Researcher: The target is a putative transcription factor interactor and regulator of the LisH family, from Medicago truncatula: MANNNSKEHVIFSVLQYLDDAGLKETVHTIERESGLYFDKEYFEDMILKGMWDEAEKYLSGFTKVEDNSHSTKIFFELRKQKYLEALVSNDRAKASNILMTDLIIFRSKSEALFKDLTHLLTIDNIRDHSLLSTYQDANSGRKNVMDEIKKVIKKNPKLDGKLNFPAIESQRLRRLLSERFHTYFLNLS

The starting antibody Fv, numbered sequentially along each chain, is: VH: EVQLQQSGAELVKPGASVKLSCKASGYTYTFSYIHWVKQRPGRGLEWIGRINSDGINIKYNLKFKSKATLTVDKPSSTAYMQLSSLTSEDSAVYYCARVPYDSFNPLEYWGQGTTLTVSS VL: QAVVTQESALTTSPGETVTLTCRSSTGAIAGFHDLNWVQEKPRHLFTGLIGGVDDRFPGVPARFSGSLIGNKAALTITGAQTEDEAIYFCALLYKDEWVFGGGTKLTVL

Co-folded model of the target and the binder:
């Protein structure tokens, strides 16, 4: 426990340092691999930009689709919107692949919904299906996904304790290294 | 707020048919599923079936497949359940419940129930 | 077929914590399952409380919580109130069909 808390404090200090240095890709990679801090704004930005594979990869560092109902909802919303965008752009091959590789896991949760999603592949004008009667465009769909996910992020036990960066002093990593260096010189004398 | 308004109590004779309704209101309607449930005293709750907003995707509990017929009137946002060849075993309170398509099966909102009495 | 089992009746007092349980003949209930808790008050007033085992619906008082205890789902009422006197059903979605428990009659004296 104490060693684990010390390791976590070092990781947060490294995140602070790298973020101050502008190494954003590395920061988000460490966030995903450590599972200690979920950057909600980064996740939401990926959703708004339609970066579905990247958003899912980031989320997978914190939770799995089967962990709880809230995680299931988040993965579902990402994969559904990816599917709907492929359908609306008339890329039926891509939509079919998304359905059968990404959405198939949800069939056991709702066979009714999976049947309706599958039916969309067979309809010439997909807006004839009531599921899409109010769908406008990719940007509005992505905003709706973001709004739905916001409702469940705080409720998700895999994410709730990881939404705030802990209060740590500016340049903590540099200070801690300086203290060890000073201690090392004192011991040499 | 979502409300489900069911049709009023029915007193019918054995062998007749009845059509019960469930109208969704109070919320801009989105794609969803209406589930139907039977309640008899001492017999608990039995799921009858479900139907989607388009009236196309329907599933019945096998026990009720020859008894119940589910339909939807899209313009009025009203779901219907017809019960045929009524017997005293069909005397019960019947409920509808709405499940939004984008949530995994929340039985949040229920109608007030319709009491059906089959008596000679 | 699947059978969902609940306590038939429980009695509690105002301010006490009471836990209702729900067991499935199909195996252990897990967090991925679609299990709902539904309250029936007099005159056939049905209201959903919990979906997805532990997800409290909007407007449901915070004293209601859902959880897993061993192989069972549990509904806990922390600080029961007299208005909580009702019948509580658990509902499990199994193979695309709802299976209801027999209901637990909660009396609050």

Modeller: All structures and binding effects here are computed predictions, not measurements.

Researcher: Any binding benefit from VH N52H?

Modeller: None. It's a major predicted liability. VH Asn52 hydrogen-bonds to target Asp116, whereas the histidine design has no reliable pose. The larger ring may not fit where the small amide does.

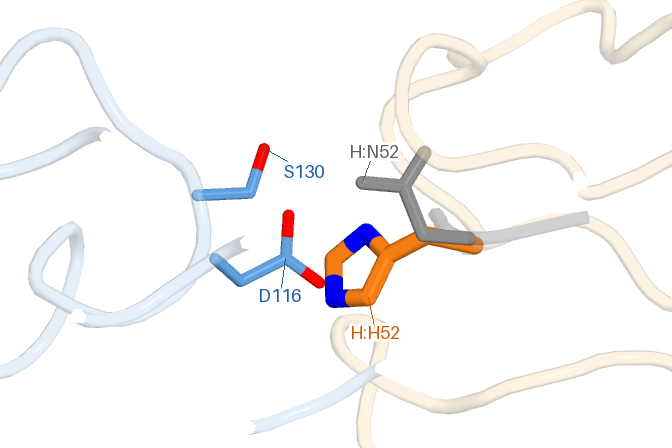
VH N52H laid onto the earlier pose near target Asp116 and Ser130, with the old side chain gray, the new one orange and target residues blue. Only one of the repeated predictions is pictured each time, with dashes for its possible hydrogen bonds; the description keeps to bonds found in a majority of the models.

Researcher: Is binding better after VL D96G, or not?

Modeller: Not better; predicted binding is about unchanged, so Asp96 stays. Glycine removes a negative charge beside target Glu111, which gains a salt bridge to VH Lys59, but gives up most of the aspartate's packing against that glutamate. These effects may cancel.

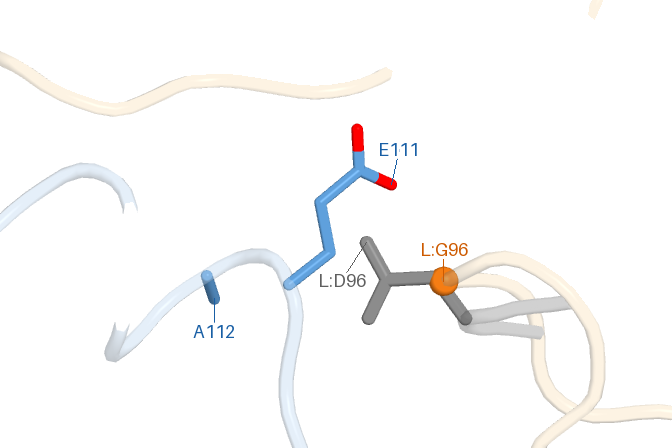
VL D96G with target Glu111 and Ala112.

Researcher: Should the VL H33W design be considered a downgrade from the working design?

Modeller: No, essentially a lateral move in the predictions, and it isn't kept. Histidine only grazes target Lys109, while tryptophan rests against both Thr72 and Lys109. VL Asp55 gains a hydrogen bond to target Ser69, but the VL Phe32 backbone loses its bond to target Lys109, perhaps offsetting the gains.

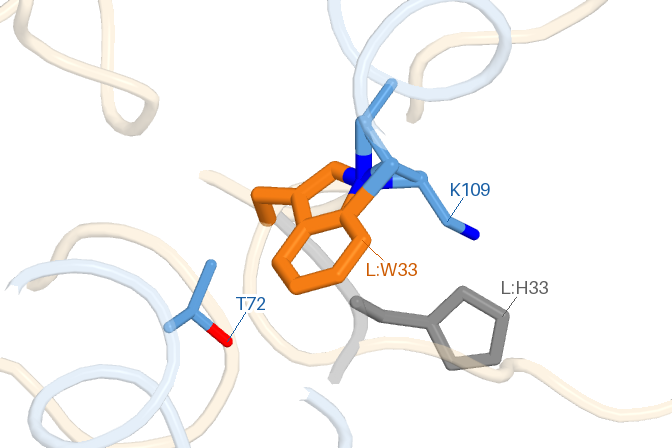
VL H33W with target Thr72 and Lys109.

Researcher: Could you help me understand how VH Y33W with VH Y101L affects recognition?

Modeller: Predicted recognition suffers badly. VH Tyr33 hydrogen-bonds to target Asp116 and the backbone of Ala112 and Leu113, while VH Tyr101 lies against target Leu113 and Leu131. With both replaced, no dependable pose emerges. Losing the Tyr33 hydroxyl is a plausible cause, but either change could be responsible.

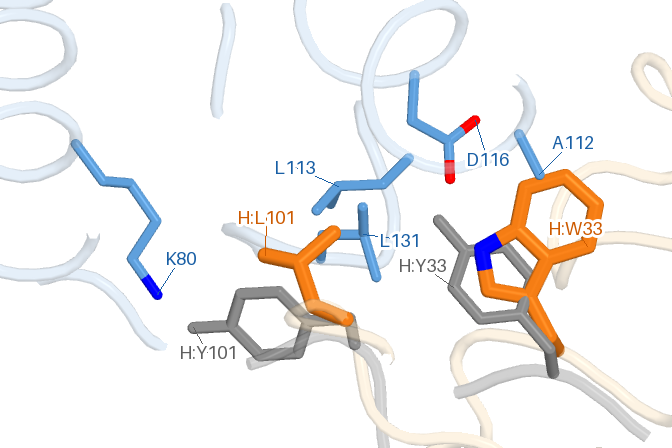
VH Y33W and Y101L with target Lys80, Ala112, Leu113, Asp116 and Leu131.

Researcher: Should I expect VH D54W with VL D55R to leave binding intact, or change it?

Modeller: Change it, much for the worse, the predictions say. VH Trp54 trades the aspartate's hydrogen bonds to target Ser130 for packing against Leu131. VL Arg55 loses the salt bridge to target Lys155 and the contact with His70, merely brushing Ser69 and Lys73. Both changes remove polar pairings, so both may contribute.

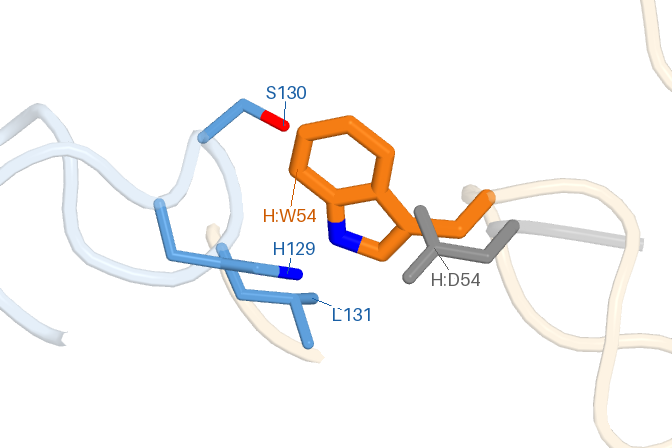
VH D54W with target His129, Ser130 and Leu131.

Researcher: Any binding benefit from VH R50I plus VH F104E?

Modeller: None. The pair is a severe predicted liability and cannot be placed reliably. In the working design, VH Arg50 leans on target Ala112, and VH Phe104 sits among target Thr72, Phe76, Phe106 and Lys109. A carboxylate probably suits that aromatic patch poorly, though its effect isn't isolated.

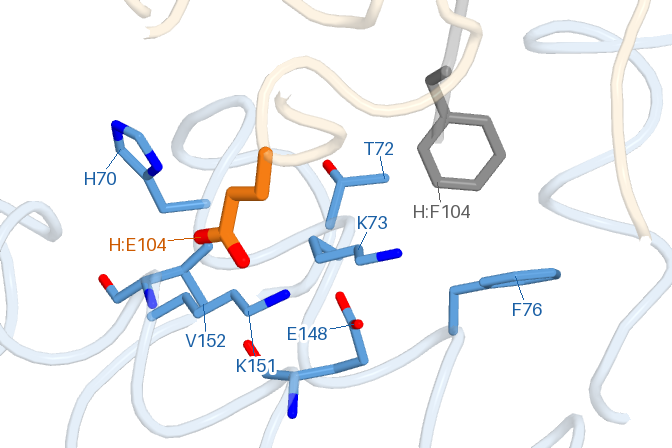
VH F104E laid onto the earlier pose, with target residues including Thr72, Lys73, Phe76 and Glu148.

Researcher: Is binding better after VL G31P, or not?

Modeller: Better, yes, as modelled, and this becomes the working design. Glycine skims target Asn68 and Ser69, and proline just as lightly meets Glu66, Asp67 and Asn68. The gains lie elsewhere: VL Phe32 packs against target Ile105, and VL Asp54 hydrogen-bonds to target Ser69, although VH Asp54 loses its bond to the target Ser130 backbone. Proline restricts the backbone and may hold its loop in a useful shape.

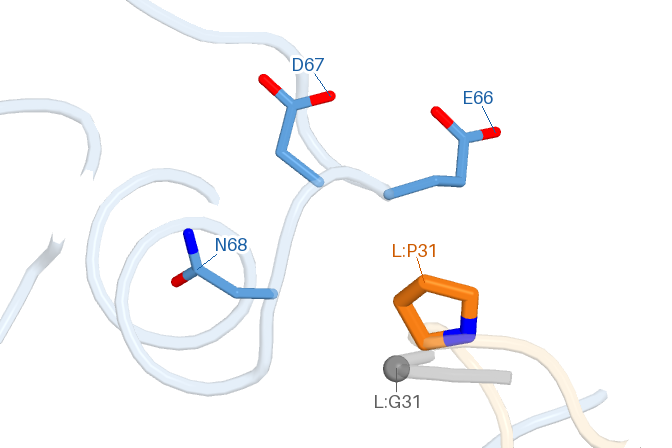
VL G31P with target Glu66, Asp67 and Asn68.

Researcher: Would VH Y33F with VH F104Y count as a downgrade?

Modeller: Yes, a large predicted downgrade, with no trustworthy pose. VH position 33 loses the hydroxyl available for bonding to target Ala112, Leu113 and Asp116. VH position 104 gains one where the ring meets target Phe76 and Phe106. Either removing a bonded hydroxyl or burying an unpaired one could be costly.

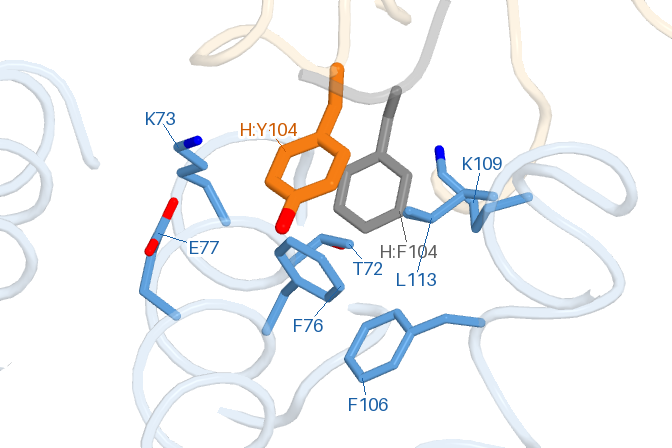
VH F104Y laid onto the earlier pose, with target residues including Thr72, Phe76, Phe106 and Lys109.

Researcher: I wonder what VH F31L with VH P106G does to recognition.

Modeller: Predicted recognition improves, and both changes join the working design. VH Leu31 keeps phenylalanine's contacts with target Asp116, His129, Ser130 and Leu131, and adds a backbone-to-backbone hydrogen bond with Ser130. VH Ser53 also bonds to that serine, while VH Tyr29 packs against it and bonds through its backbone to target Ser133. VH position 106 makes no lasting contact before or after. A smaller side chain or a more flexible loop might let the binder settle closer, but the credit can't be divided.

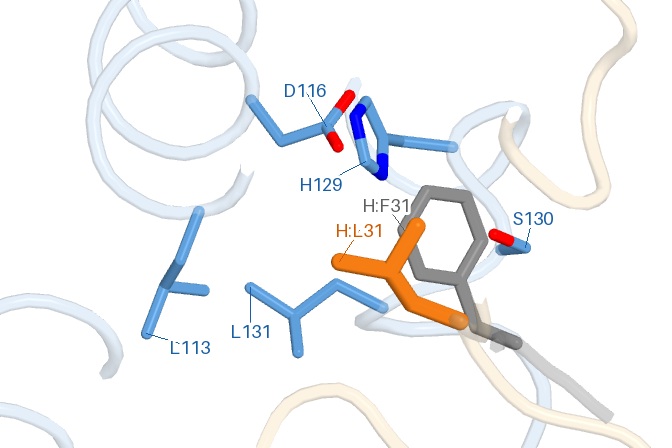
VH F31L with target Leu113, Asp116, His129, Ser130 and Leu131.

Researcher: Should I expect VH R50K with VL D34E to leave binding intact, or change it?

Modeller: Change it, with predicted binding far worse. VL Glu34 keeps the salt bridge to target Lys109 but not the aspartate's packing, and VH Lys50 scarcely reaches target Ala112, where arginine rests. VH Tyr29 also loses contacts with target Ser130 and Ser133. Both charges are conserved, so shape seems to matter at one or both positions.

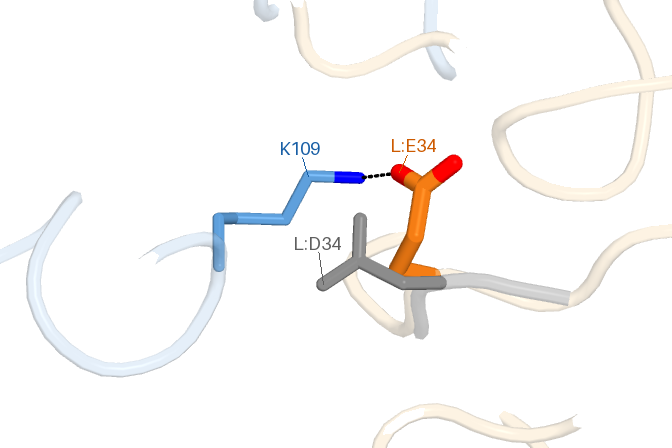
VL D34E with target Lys109.

Researcher: Any binding benefit from VH Y29H?

Modeller: No predicted benefit, no harm, and Tyr29 stays. Histidine gives up tyrosine's contacts with target Ser130 and Ser133, and VH Ser53 and Asp54 also lose contacts with that Ser130. This suggests those particular interactions are dispensable, even though several accompany the earlier improvement.

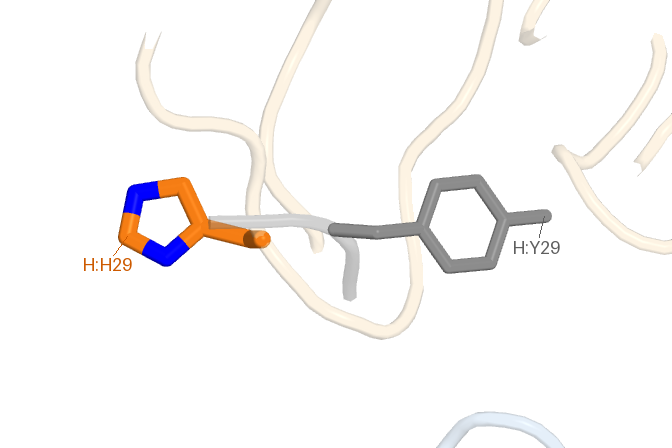
VH Y29H, with the old binder laid onto the new pose and no target residue close enough to draw.

Researcher: Is binding better after VH Y101W with VL L93E, or not?

Modeller: Not. It's predicted to be worse. VH Trp101 keeps the packing that tyrosine now makes against target Phe76, Lys80, Leu113 and Leu131, but loses its hydrogen bond to Lys80. VL Glu93, like leucine, makes only glancing contact, but brings a negative charge near target Glu111. Either could hurt, despite a new salt bridge from VL Asp96 to target Lys115.

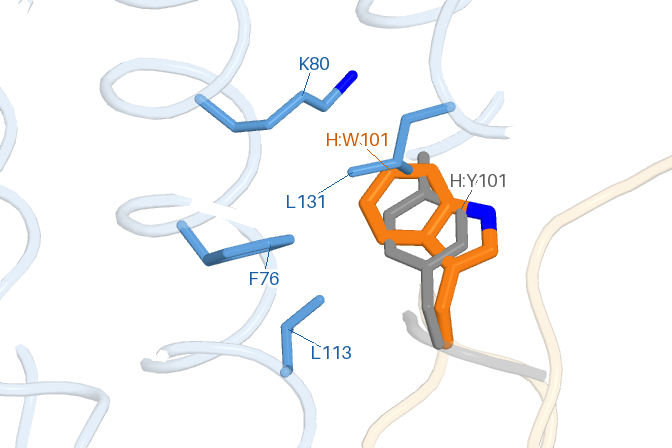
VH Y101W with target Phe76, Lys80, Leu113 and Leu131.

Researcher: Should we consider VH Y33I a downgrade from the working design?

Modeller: Yes, a predicted downgrade. Isoleucine only brushes target Ser110, abandoning tyrosine's hydrogen bonds to Ala112, Leu113 and Asp116. VH Asp54 also ends up near the like-charged target Asp116. This change stands alone, and with the paired tryptophan and phenylalanine designs it suggests the site needs tyrosine's reach and hydroxyl together.

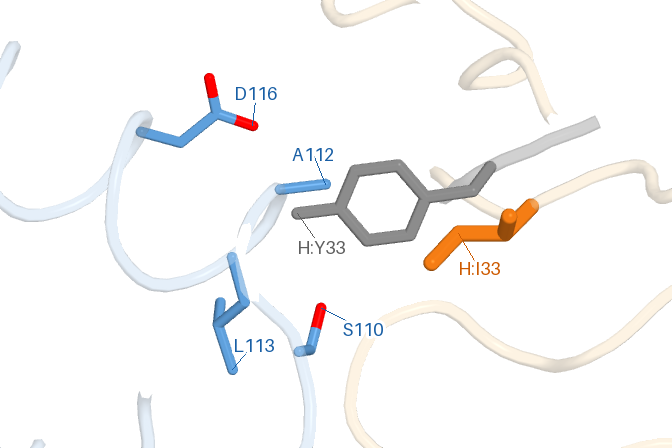
VH Y33I with target Ser110, Ala112, Leu113 and Asp116.

Researcher: Could you explain the effect of VH D54Y on recognition?

Modeller: Modelled recognition suffers. Tyrosine still lies against target Ser130 but lacks aspartate's hydrogen bonds to its side chain and backbone, and VH Leu31 loses contact with target His129. The earlier tryptophan loses the same bonds, so a short hydrogen-bond acceptor appears to suit this target loop better than a bulky ring.

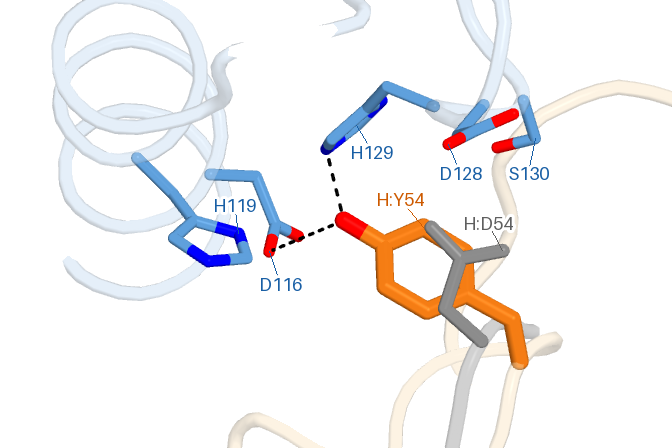
VH D54Y with target Asp116, His119, Asp128, His129 and Ser130.

Researcher: Should I expect VH L31Y to leave binding intact, or change it?

Modeller: Change it, for the worse, by prediction. Tyrosine covers the same target residues as leucine, but the backbone bond to target Ser130 disappears, as does the bond from VH Tyr33 to target Ala112. The starting phenylalanine also lacks that Ser130 bond, so an aromatic ring may keep the backbones apart.

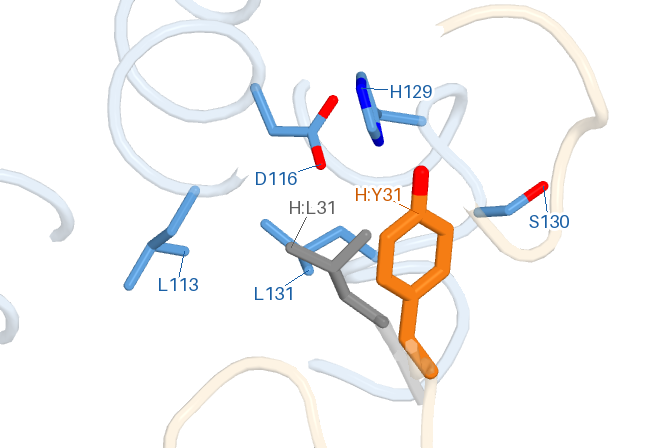
VH L31Y with target Leu113, Asp116, His129, Ser130 and Leu131.

Researcher: Any binding benefit from VH N57Y?

Modeller: None. It's a large predicted liability. VH Asn57 hydrogen-bonds to target Asp116 and the Ala112 backbone. Tyrosine instead packs against target Asp116 and His119 and bonds to the histidine, while VH Leu31 loses contact with that aspartate. The new bond apparently cannot replace the compact network around the amide.

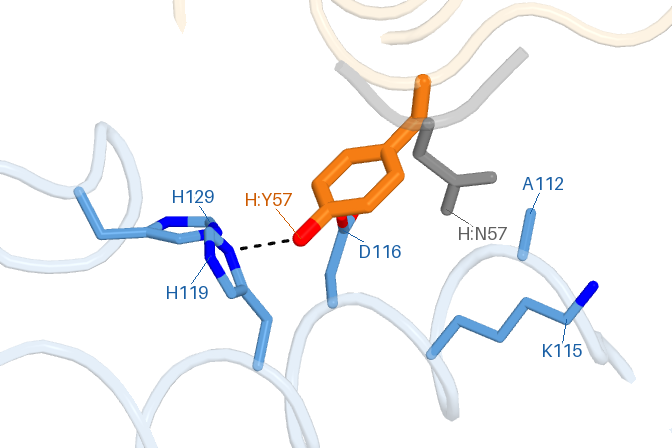
VH N57Y with target Ala112, Lys115, Asp116, His119 and His129.

Researcher: Is binding better after VH L31F with VH Y101K, or not?

Modeller: Not. It's computed to be far worse. VH Phe31 shifts onto target Leu113 and Leu131, without leucine's backbone bond to Ser130. VH Lys101 makes no stable contact, leaving tyrosine's patch of target Phe76, Lys80, Leu113 and Leu131. A positive charge probably fits poorly among those hydrophobic residues and another lysine, though the two effects aren't separated.

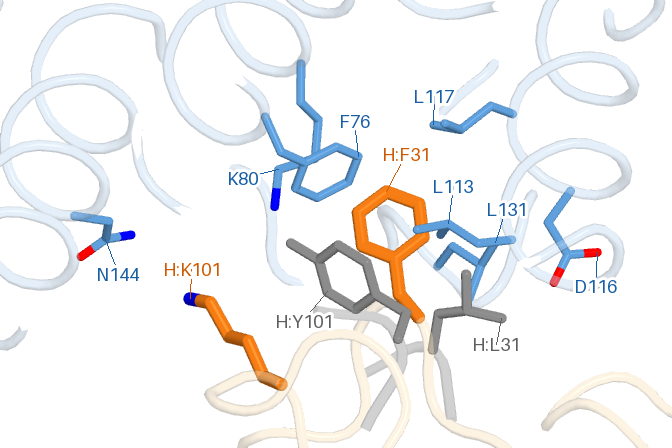
VH L31F and Y101K with target residues including Phe76, Lys80, Leu113, Asp116 and Leu131.

Researcher: Which design comes out best overall?

Modeller: The one carrying VL G31P, VH F31L and VH P106G. Its predicted binding is far better than the starting design's, and its interface is modelled with confidence. Its sequence is: VH: EVQLQQSGAELVKPGASVKLSCKASGYTYTLSYIHWVKQRPGRGLEWIGRINSDGINIKYNLKFKSKATLTVDKPSSTAYMQLSSLTSEDSAVYYCARVPYDSFNGLEYWGQGTTLTVSS VL: QAVVTQESALTTSPGETVTLTCRSSTGAIAPFHDLNWVQEKPRHLFTGLIGGVDDRFPGVPARFSGSLIGNKAALTITGAQTEDEAIYFCALLYKDEWVFGGGTKLTVL

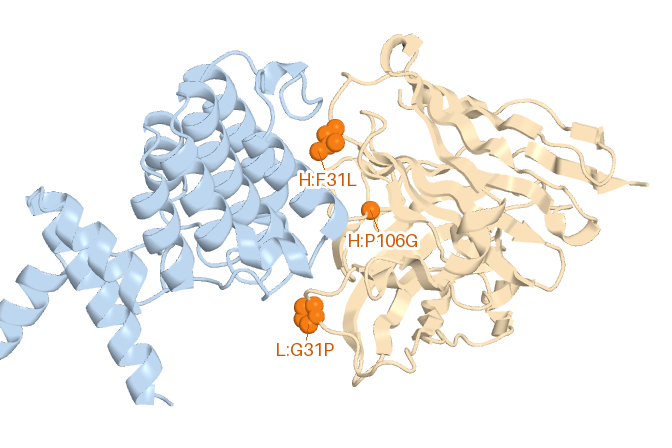
The whole final complex, with the target pale blue, the binder pale orange and side chains that differ from the start as orange spheres.

Researcher: What does this target want from a binder?

Modeller: The predictions favor a closely fitted polar network around target Asp116 and the neighboring helix backbone, supplied by tyrosine at VH 33 and small amides at VH 52 and 57. Replacing any of these alone weakens predicted binding. At the target's Ser130 loop, they favor a short acceptor, aspartate, at VH 54, and leucine over an aromatic ring at VH 31.

They also favor VH Tyr101 and Phe104 on the hydrophobic surface around target Phe76, VH Arg50 against target Ala112, and VL Asp34 and Asp55 opposite target Lys109 and Lys155, respectively. That evidence is less direct, because those positions change only in pairs. Proline at VL 31 helps with little contact of its own, possibly by shaping its loop, while VH 29, VL 33 and VL 96 tolerate the changes tried.

The predictions argue against bulky rings in place of the small hydrogen-bonding residues, against charges on the aromatic patch, and against assuming that a chemically similar side chain will fit equally well.